User: The target is immunity protein Imm1 from Pseudomonadota.

Target sequence: MTDSWLILSKRYGGDRRSPTANELSSAVHELFHESIPGMMESDYEEHGSASLRYGWDQGPMYVLDISRNGTVTFEQWADQDYEQELSPGQSMRVSEQRALELLSLLASGQPDQLRTEFKTGA

Starting nanobody, numbered sequentially: QVQLQESGGGLVQAGGSLRLSCAASGRTSSNFIMGWFRQAPGKEREFVTAILGGLGITNYADSVKGRFTISRDNAKNTAYLQMNSLKPEDTAVYYCAGTDLLLIGQESQYDYWGQGTQVTVSS

Co-folded model of the target and the binder:
């Protein structure tokens, strides 16, 4: 088995391989709190999310996408190229603190626990 | 620079318990991650458990789930490993490790290591 990898993608782009805990916290804070004067709500849709991807080169890959409005989407893929989805994506709306908790569960290598969290809506 | 010092190892009979401590000193971040690895004779070092700073989220290797518990005293900058229902196959040198990186199950992600403490479980 090869080692797994972890990649953080920030709201305005830029992938961070092997992010630190502080980098994750900062990305979440930026997502919820940064405001750009003159930006319309539709503009936020285009740049309104960050993501964390946990996976292996040959798969599987687990993805959490977190939007500025607090919607977190959990995806599971058989591959790292988004070719074969293992199950329909699951979403819930959460607080900033809860989003950080869910992201940290994925980052700590616990996709099974994360799956449970989305089934209960917690 | 961070220094890690383990303590609490020893000899115990199968079914018994031990508690390991790992004191961290030096410059740490508020989100410093502490964990434990172990190496049995003739085997590669393997992940046992880790605890994320800040949030206190924990992860455990399958072989120790339900028997081992990691905890952290943030004021003392010390992690503890409570080992219950010990088995002879738990015999190993136990290493405390630390990192700022989130991917906590991989040995290569840990920058700081203790010297190790021997745990021996007799049958």
């Amino acid at each position: 088995m090869t080692d797994s990898w972890l990649i953080l993608s920030k709201r305005y782009g830029g992938d961070r391989r092997s992010p630190t805990a502080n980098e994750l916290s900062s990305a979440v804070h930026e997502l919820f709190h940064e405001s750009i004067p003159g930006m319309m709500e539709s503009d936020y849709e285009e740049h309104g999310s960050a993501s964390l991807r946990y996976g292996w080169d040959q798969g599987p890959m687990y993805v959490l996408d977190i939007s500025r409005n607090g919607t977190v989407t959990f995806e599971q893929w058989a591959d790292q190229d988004y070719e074969q989805e293992l199950s329909p994506g699951q979403s819930m709306r959460v607080s900033e603190q809860r989003a950080l908790e869910l992201l940290s569960l994925l980052a700590s290598g616990q996709p099974d626990q994360l799956r449970t969290e989305f089934k209960t809506g917690a | 620079q961070v220094q890690l010092q383990e303590s609490g190892g020893g000899l115990v009979q199968a079914g018994g318990s031990l508690r390991l401590s790992c004191a961290a000193s030096g410059r740490t971040s508020s989100n410093f991650i502490m964990g434990w690895f172990r190496q049995a004779p003739g085997k590669e070092r393997e992940f046992v458990t880790a605890i994320l700073g800040g949030l206190g989220i924990t992860n455990y290797a399958d072989s120790v789930k339900g028997r081992f518990t990691i905890s952290r005293d943030n004021a003392k900058n010390t992690a503890y490993l409570q080992m219950n229902s010990l088995k002879p196959e738990d015999t190993a040198v136990y290493y405390c490790a630390g990192t700022d990186l989130l991917l906590i199950g991989q040995e290569s992600q840990y920058d700081y290591w203790g010297q190790g403490t021997q745990v021996t479980v007799s049958s």

Advisor: All structures and binding changes here come from computer prediction, not from lab measurement.

User: The binder's I57, in CDR2, rests against target E101 and S104. Is I57L a predicted upgrade for binding?

Advisor: No, it's a predicted downgrade, so I57 stays. Leucine keeps target S104 but trades E101 for L105. The two side chains are equal in size, so the position of the branch probably matters.

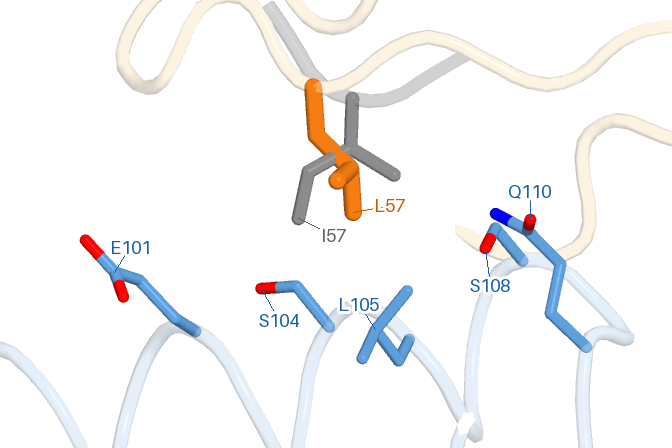
I57L near target E101, S104 and L105, with the old side chain gray, the new one orange and target residues blue. These views use one predicted model apiece and draw its polar contacts as dashes; the discussion ignores those that don't recur across predictions.

User: Binder N59 hydrogen-bonds to the target's S108 backbone and touches Q110, while L103, in CDR3, lies against target W5, L6 and Y54. Is N59K/L103M likely to make the binder stickier?

Advisor: Yes, likely stickier, and it becomes the working design. Lysine adds a hydrogen bond to the target's G109 backbone and methionine adds contact with S4, though binder L102 and Q106 lose some contacts. Longer, flexible side chains may reach farther, but neither mutation can be credited alone.

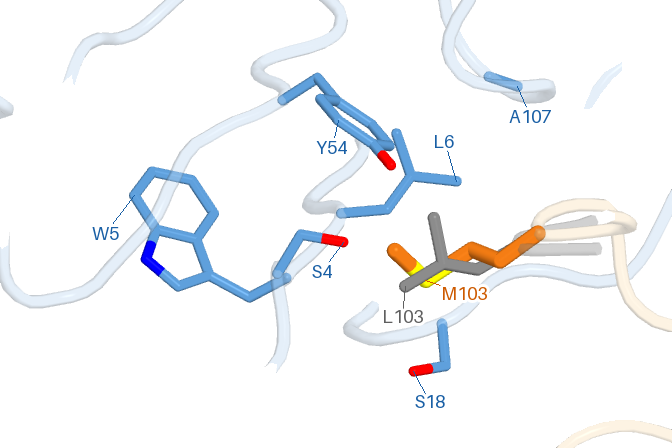
L103M beside target S4, W5, L6 and Y54.

User: Binder K59 bonds to the backbone of target S108 and G109. L102 nestles among target P19, T20, A21, L24 and A107, with a backbone hydrogen bond to P19. Can K59Q/L102Y out-bind the working design?

Advisor: No, it's predicted to fall far short and is dropped. The model finds no reliable bound arrangement, so new contacts are unknown. Tyrosine may be too bulky for leucine's niche, though losing lysine could also contribute.

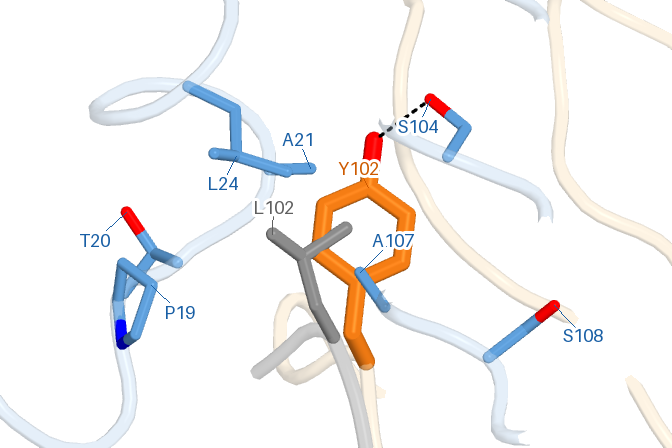
L102Y among target P19, A21, L24 and A107.

User: Binder D100 and L101 both touch target T20, and D100 pairs backbone to backbone with A21. Is D100L/L101I an expected improvement?

Advisor: No, it's a large predicted step backward and is discarded. Its placement on the target is uncertain. Removing a charge and shifting a branch might disturb this stretch of CDR3, but the cause is unresolved.

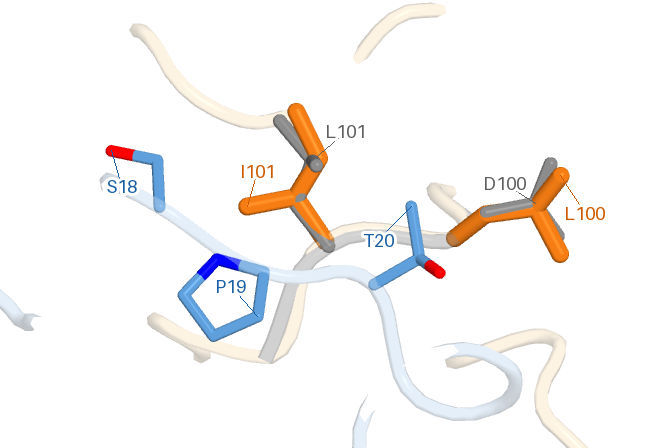
D100L/L101I overlaid on the earlier pose, near target S18, P19 and T20.

User: Binder L101 leans on target T20, and M103 covers S4, W5, L6 and Y54. Does the model call L101G/M103L an upgrade?

Advisor: No, it predicts a downgrade, and the working design stands. Glycine only grazes target P19, leucine keeps just L6 and Y54, and binder L102 loses its backbone bond to P19. Less packing and a floppier loop could both be responsible.

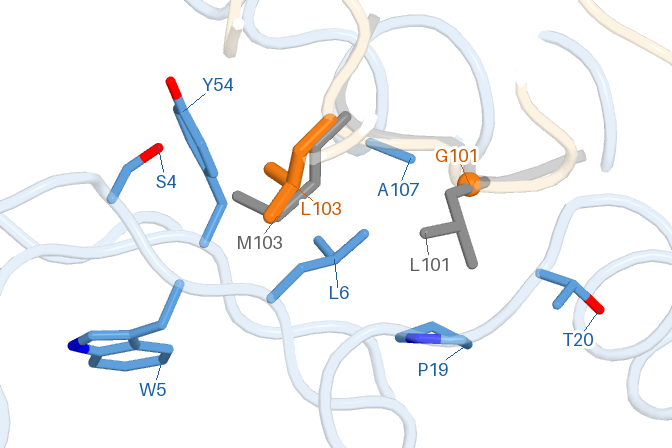
L101G/M103L near target W5, L6, P19, T20 and Y54.

User: Binder L55, in CDR2, meets L100 and E101 on a target helix, and M103 spans target S4 to L6 and Y54. Is L55Y/M103S likely to be stickier?

Advisor: No, likely much less sticky, so it's set aside. Tyrosine keeps target L100 and hydrogen-bonds to S25, but serine merely brushes L6 and A107. Uncovering that hydrophobic patch is a plausible cost, although tyrosine's share is unknown.

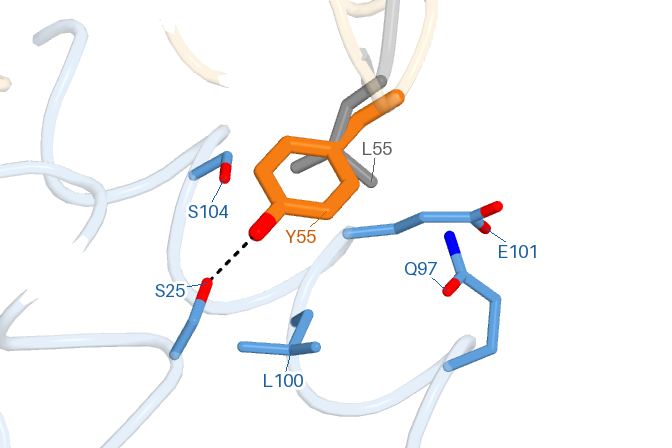
L55Y near target S25, L100 and E101.

User: With binder L55 still against target L100 and E101, can L55V out-bind the working design?

Advisor: Yes, the prediction says it can, and V55 is carried forward. Valine touches only target L100, while binder L102 regains L6 and I57 loses E101. A smaller hydrophobic side chain may let the loops settle better, though the contacts don't clearly explain the gain.

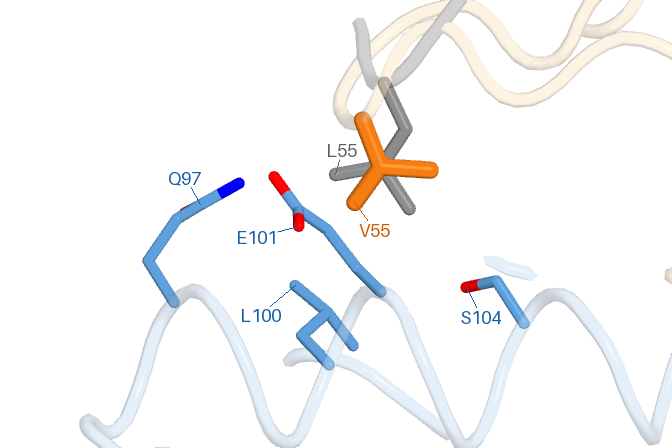
L55V beside target L100 and E101.

User: Binder L52 skims target S104, and binder I104 sits against target S108. Is L52I/I104D a predicted improvement?

Advisor: No, it's a big step backward in the model, with no trustworthy pose, so neither mutation is kept. Aspartate may put a charge where it's costly to shed water, but L52I could also be at fault.

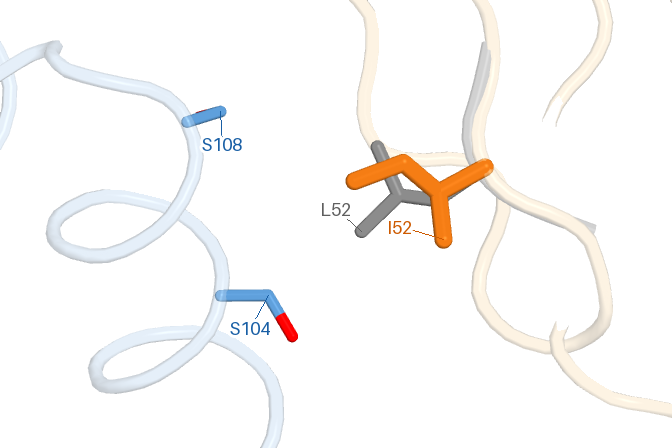
L52I overlaid on the earlier pose, near target S104 and S108.

User: Binder K59 bonds to target S108 and G109, and L102 contacts L6, P19, T20, A21, L24 and A107. Is K59N/L102I a computed upgrade?

Advisor: No, it's a steep computed downgrade and isn't adopted. Asparagine loses the bond to target G109. Isoleucine keeps the P19 backbone bond but loses L6, T20 and L24, suggesting it fills the niche poorly. Either change could account for the drop.

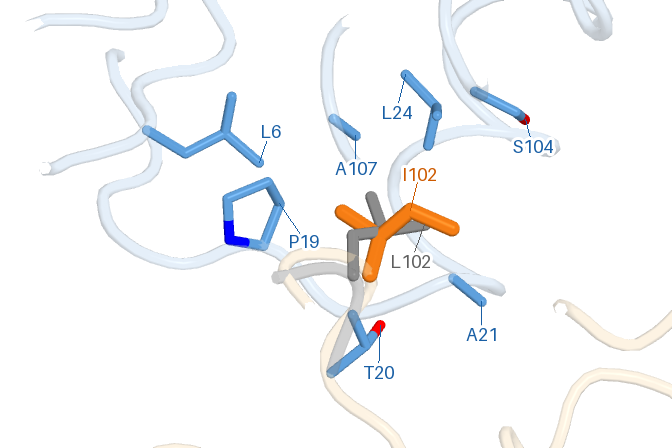
L102I among target L6, P19, T20, A21, L24 and A107.

User: Binder I104 rests on target S108. Is I104Y likely to make the binder stickier?

Advisor: No, likely less sticky, so I104 remains. Tyrosine still meets only target S108, while binder K59 loses its G109 bond and V55 picks up E101. The larger ring may nudge the binder out of position.

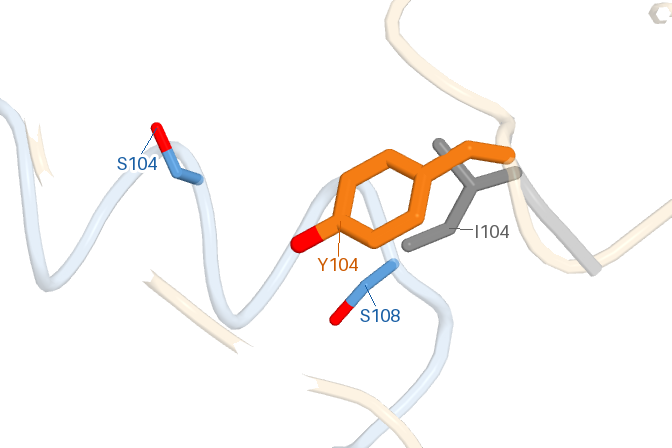
I104Y beside target S104 and S108.

User: Binder K59 engages target S108, G109 and Q110, and M103 lies across S4, W5, L6 and Y54. Can K59N/M103F out-bind the working design?

Advisor: No, it falls well short in the prediction and is left behind. Asparagine again misses target G109, and phenylalanine misses W5. A rigid ring may follow this surface less well than methionine, but the two effects can't be separated.

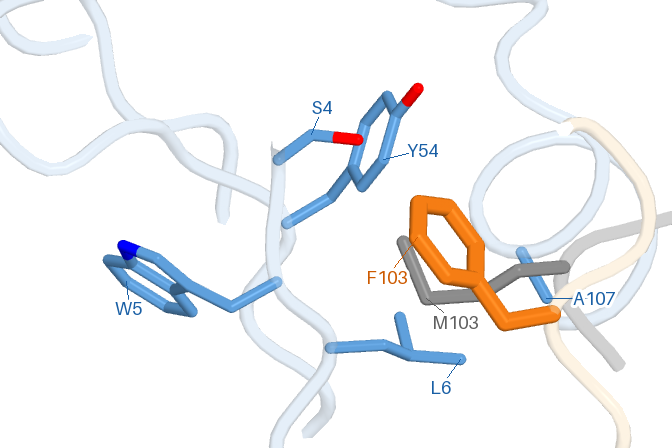
M103F near target S4, W5, L6 and Y54.

User: Binder S29, in CDR1, hydrogen-bonds to target N22. Is S29D an expected improvement?

Advisor: No, it's predicted to be on par, and S29 stays. Aspartate also bonds to target N22, so the added charge apparently brings little.

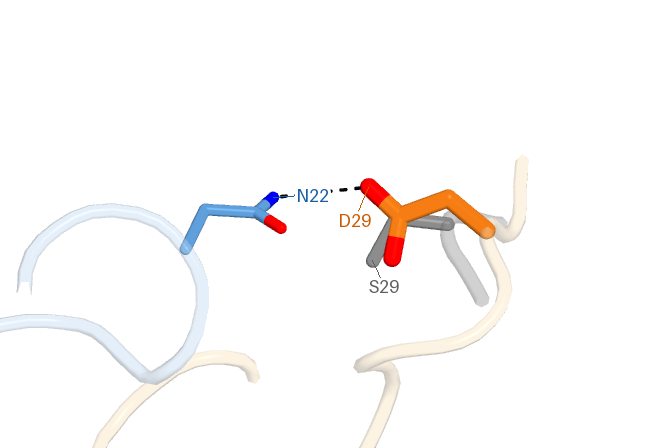
S29D beside target N22.

User: Binder L101 touches target T20, while Q109, later in CDR3, has no consistent partner. Is L101F/Q109F a predicted upgrade?

Advisor: Yes, it's a predicted upgrade and the new working design. F101 stays on target T20, and F109 reaches S18. Binder M103 gains S18 but loses Y54, and L102 loses L6. The rings may cover this target loop more fully, though their separate contributions are unknown.

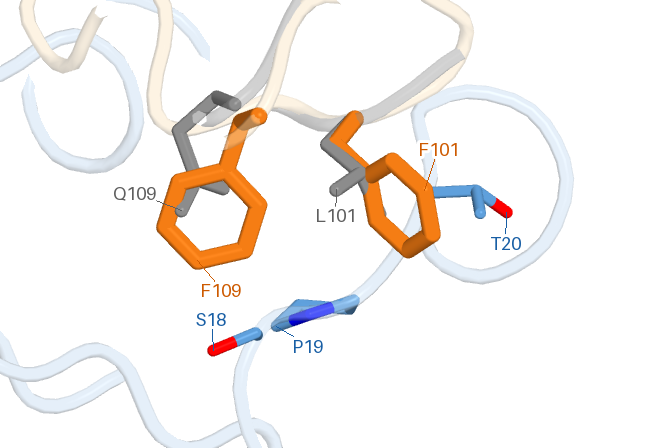
L101F/Q109F near target S18, P19 and T20.

User: Binder S29 now hardly reaches target N22. L102 bonds to the target's P19 backbone and sits among T20, A21, L24 and A107. Is S29V/L102F likely to be stickier?

Advisor: No, likely far less sticky, so both are rejected. Valine makes no lasting contact. Phenylalanine gains target L6 and S104 but loses P19, backbone bond included, and binder M103 and F109 slip off S18. The ring probably displaces CDR3, though S29V may contribute.

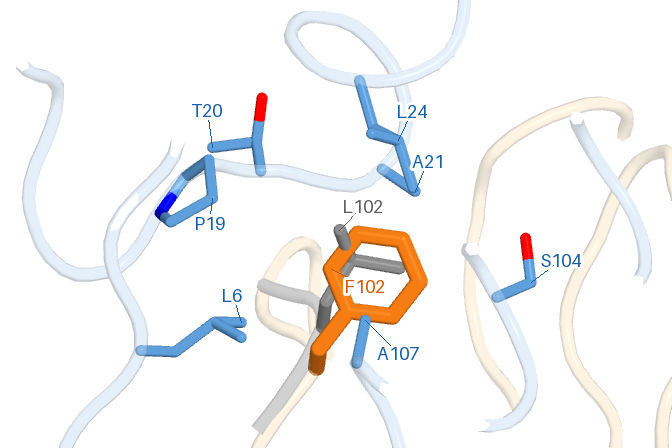
L102F among target L6, P19, L24, S104 and A107.

User: Binder L102 still occupies that niche, bonded to target P19. Can L102Y alone out-bind the working design?

Advisor: No, the model has it falling far short, and leucine stays. Tyrosine hydrogen-bonds to target S104 but loses P19, and binder Q106 loses a bond to S4. This lone mutation suggests that a ring is too large here to preserve the backbone pairing, even when it gains other contacts.

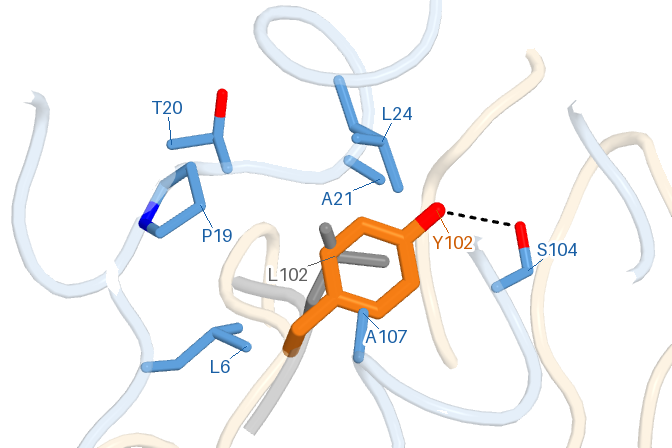
L102Y near target P19, L24, S104 and A107.

User: Binder Q106 hydrogen-bonds to the side chain and backbone of target S4. Is Q106F a predicted improvement?

Advisor: No, it comes out about level in the model, so Q106 is retained. Phenylalanine gives up those bonds and lies against target T2. Either that packing compensates, or the bonds contribute little.

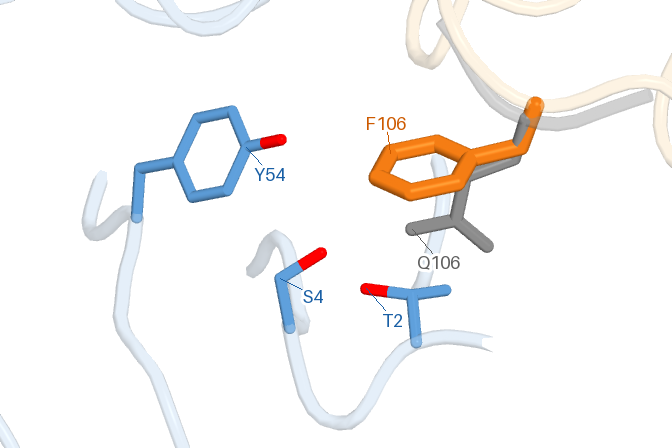
Q106F near target T2, S4 and Y54.

User: Binder K59 bonds to the target's S108 backbone and touches Q110, and M103 contacts S4, W5, L6 and S18. Is K59T/M103F an expected upgrade?

Advisor: No, it's a major predicted downgrade and isn't kept. No dependable pose emerges. Threonine may be too short to reach the target backbone and phenylalanine too rigid, but neither is tested alone.

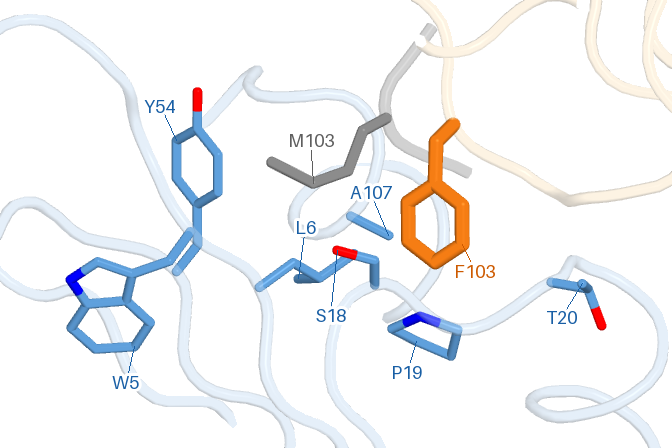
M103F overlaid on the earlier pose, near target W5, L6, S18 and Y54.

User: Which design comes out best overall?

Advisor: The one carrying L55V/N59K/L101F/L103M/Q109F, which has a confidently modelled interface and is predicted to bind far better than the starting nanobody.

Its sequence: QVQLQESGGGLVQAGGSLRLSCAASGRTSSNFIMGWFRQAPGKEREFVTAILGGVGITKYADSVKGRFTISRDNAKNTAYLQMNSLKPEDTAVYYCAGTDFLMIGQESFYDYWGQGTQVTVSS

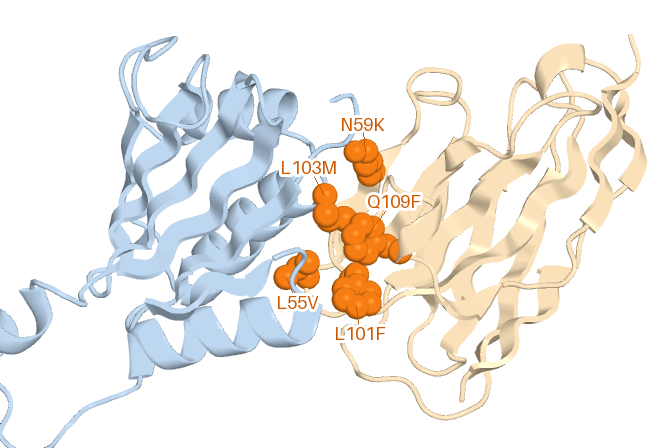
The final complex, with the target pale blue, the binder pale orange and side chains that differ from the start as orange spheres.

User: What does this target want from a binder?

Advisor: The predictions favor an interface centered on CDR3. Leucine at binder 102 fits among target P19, T20, A21, L24 and A107, and the backbones of binder 100 and 102 pair with target A21 and P19. Around it, they favor flexible methionine at 103 over target W5 and L6, phenylalanines at 101 and 109 against T20 and S18, and isoleucine at 104 on S108.

In CDR2, they favor compact valine at 55 against target L100, isoleucine at 57 along the same helix, and lysine at 59 reaching the S108 backbone. The support for K59, M103, F101 and F109 comes only from paired mutations. In CDR1, N31 hydrogen-bonds to target N22 but is never varied, while positions 29 and 106 each tolerate a substitution.

Above all, the predictions argue against a ring at binder 102. They also disfavor tyrosine at 104 and leucine at 57 and, less certainly, shorter side chains at 59, glycine at 101, serine or phenylalanine at 103, and aspartate at 104.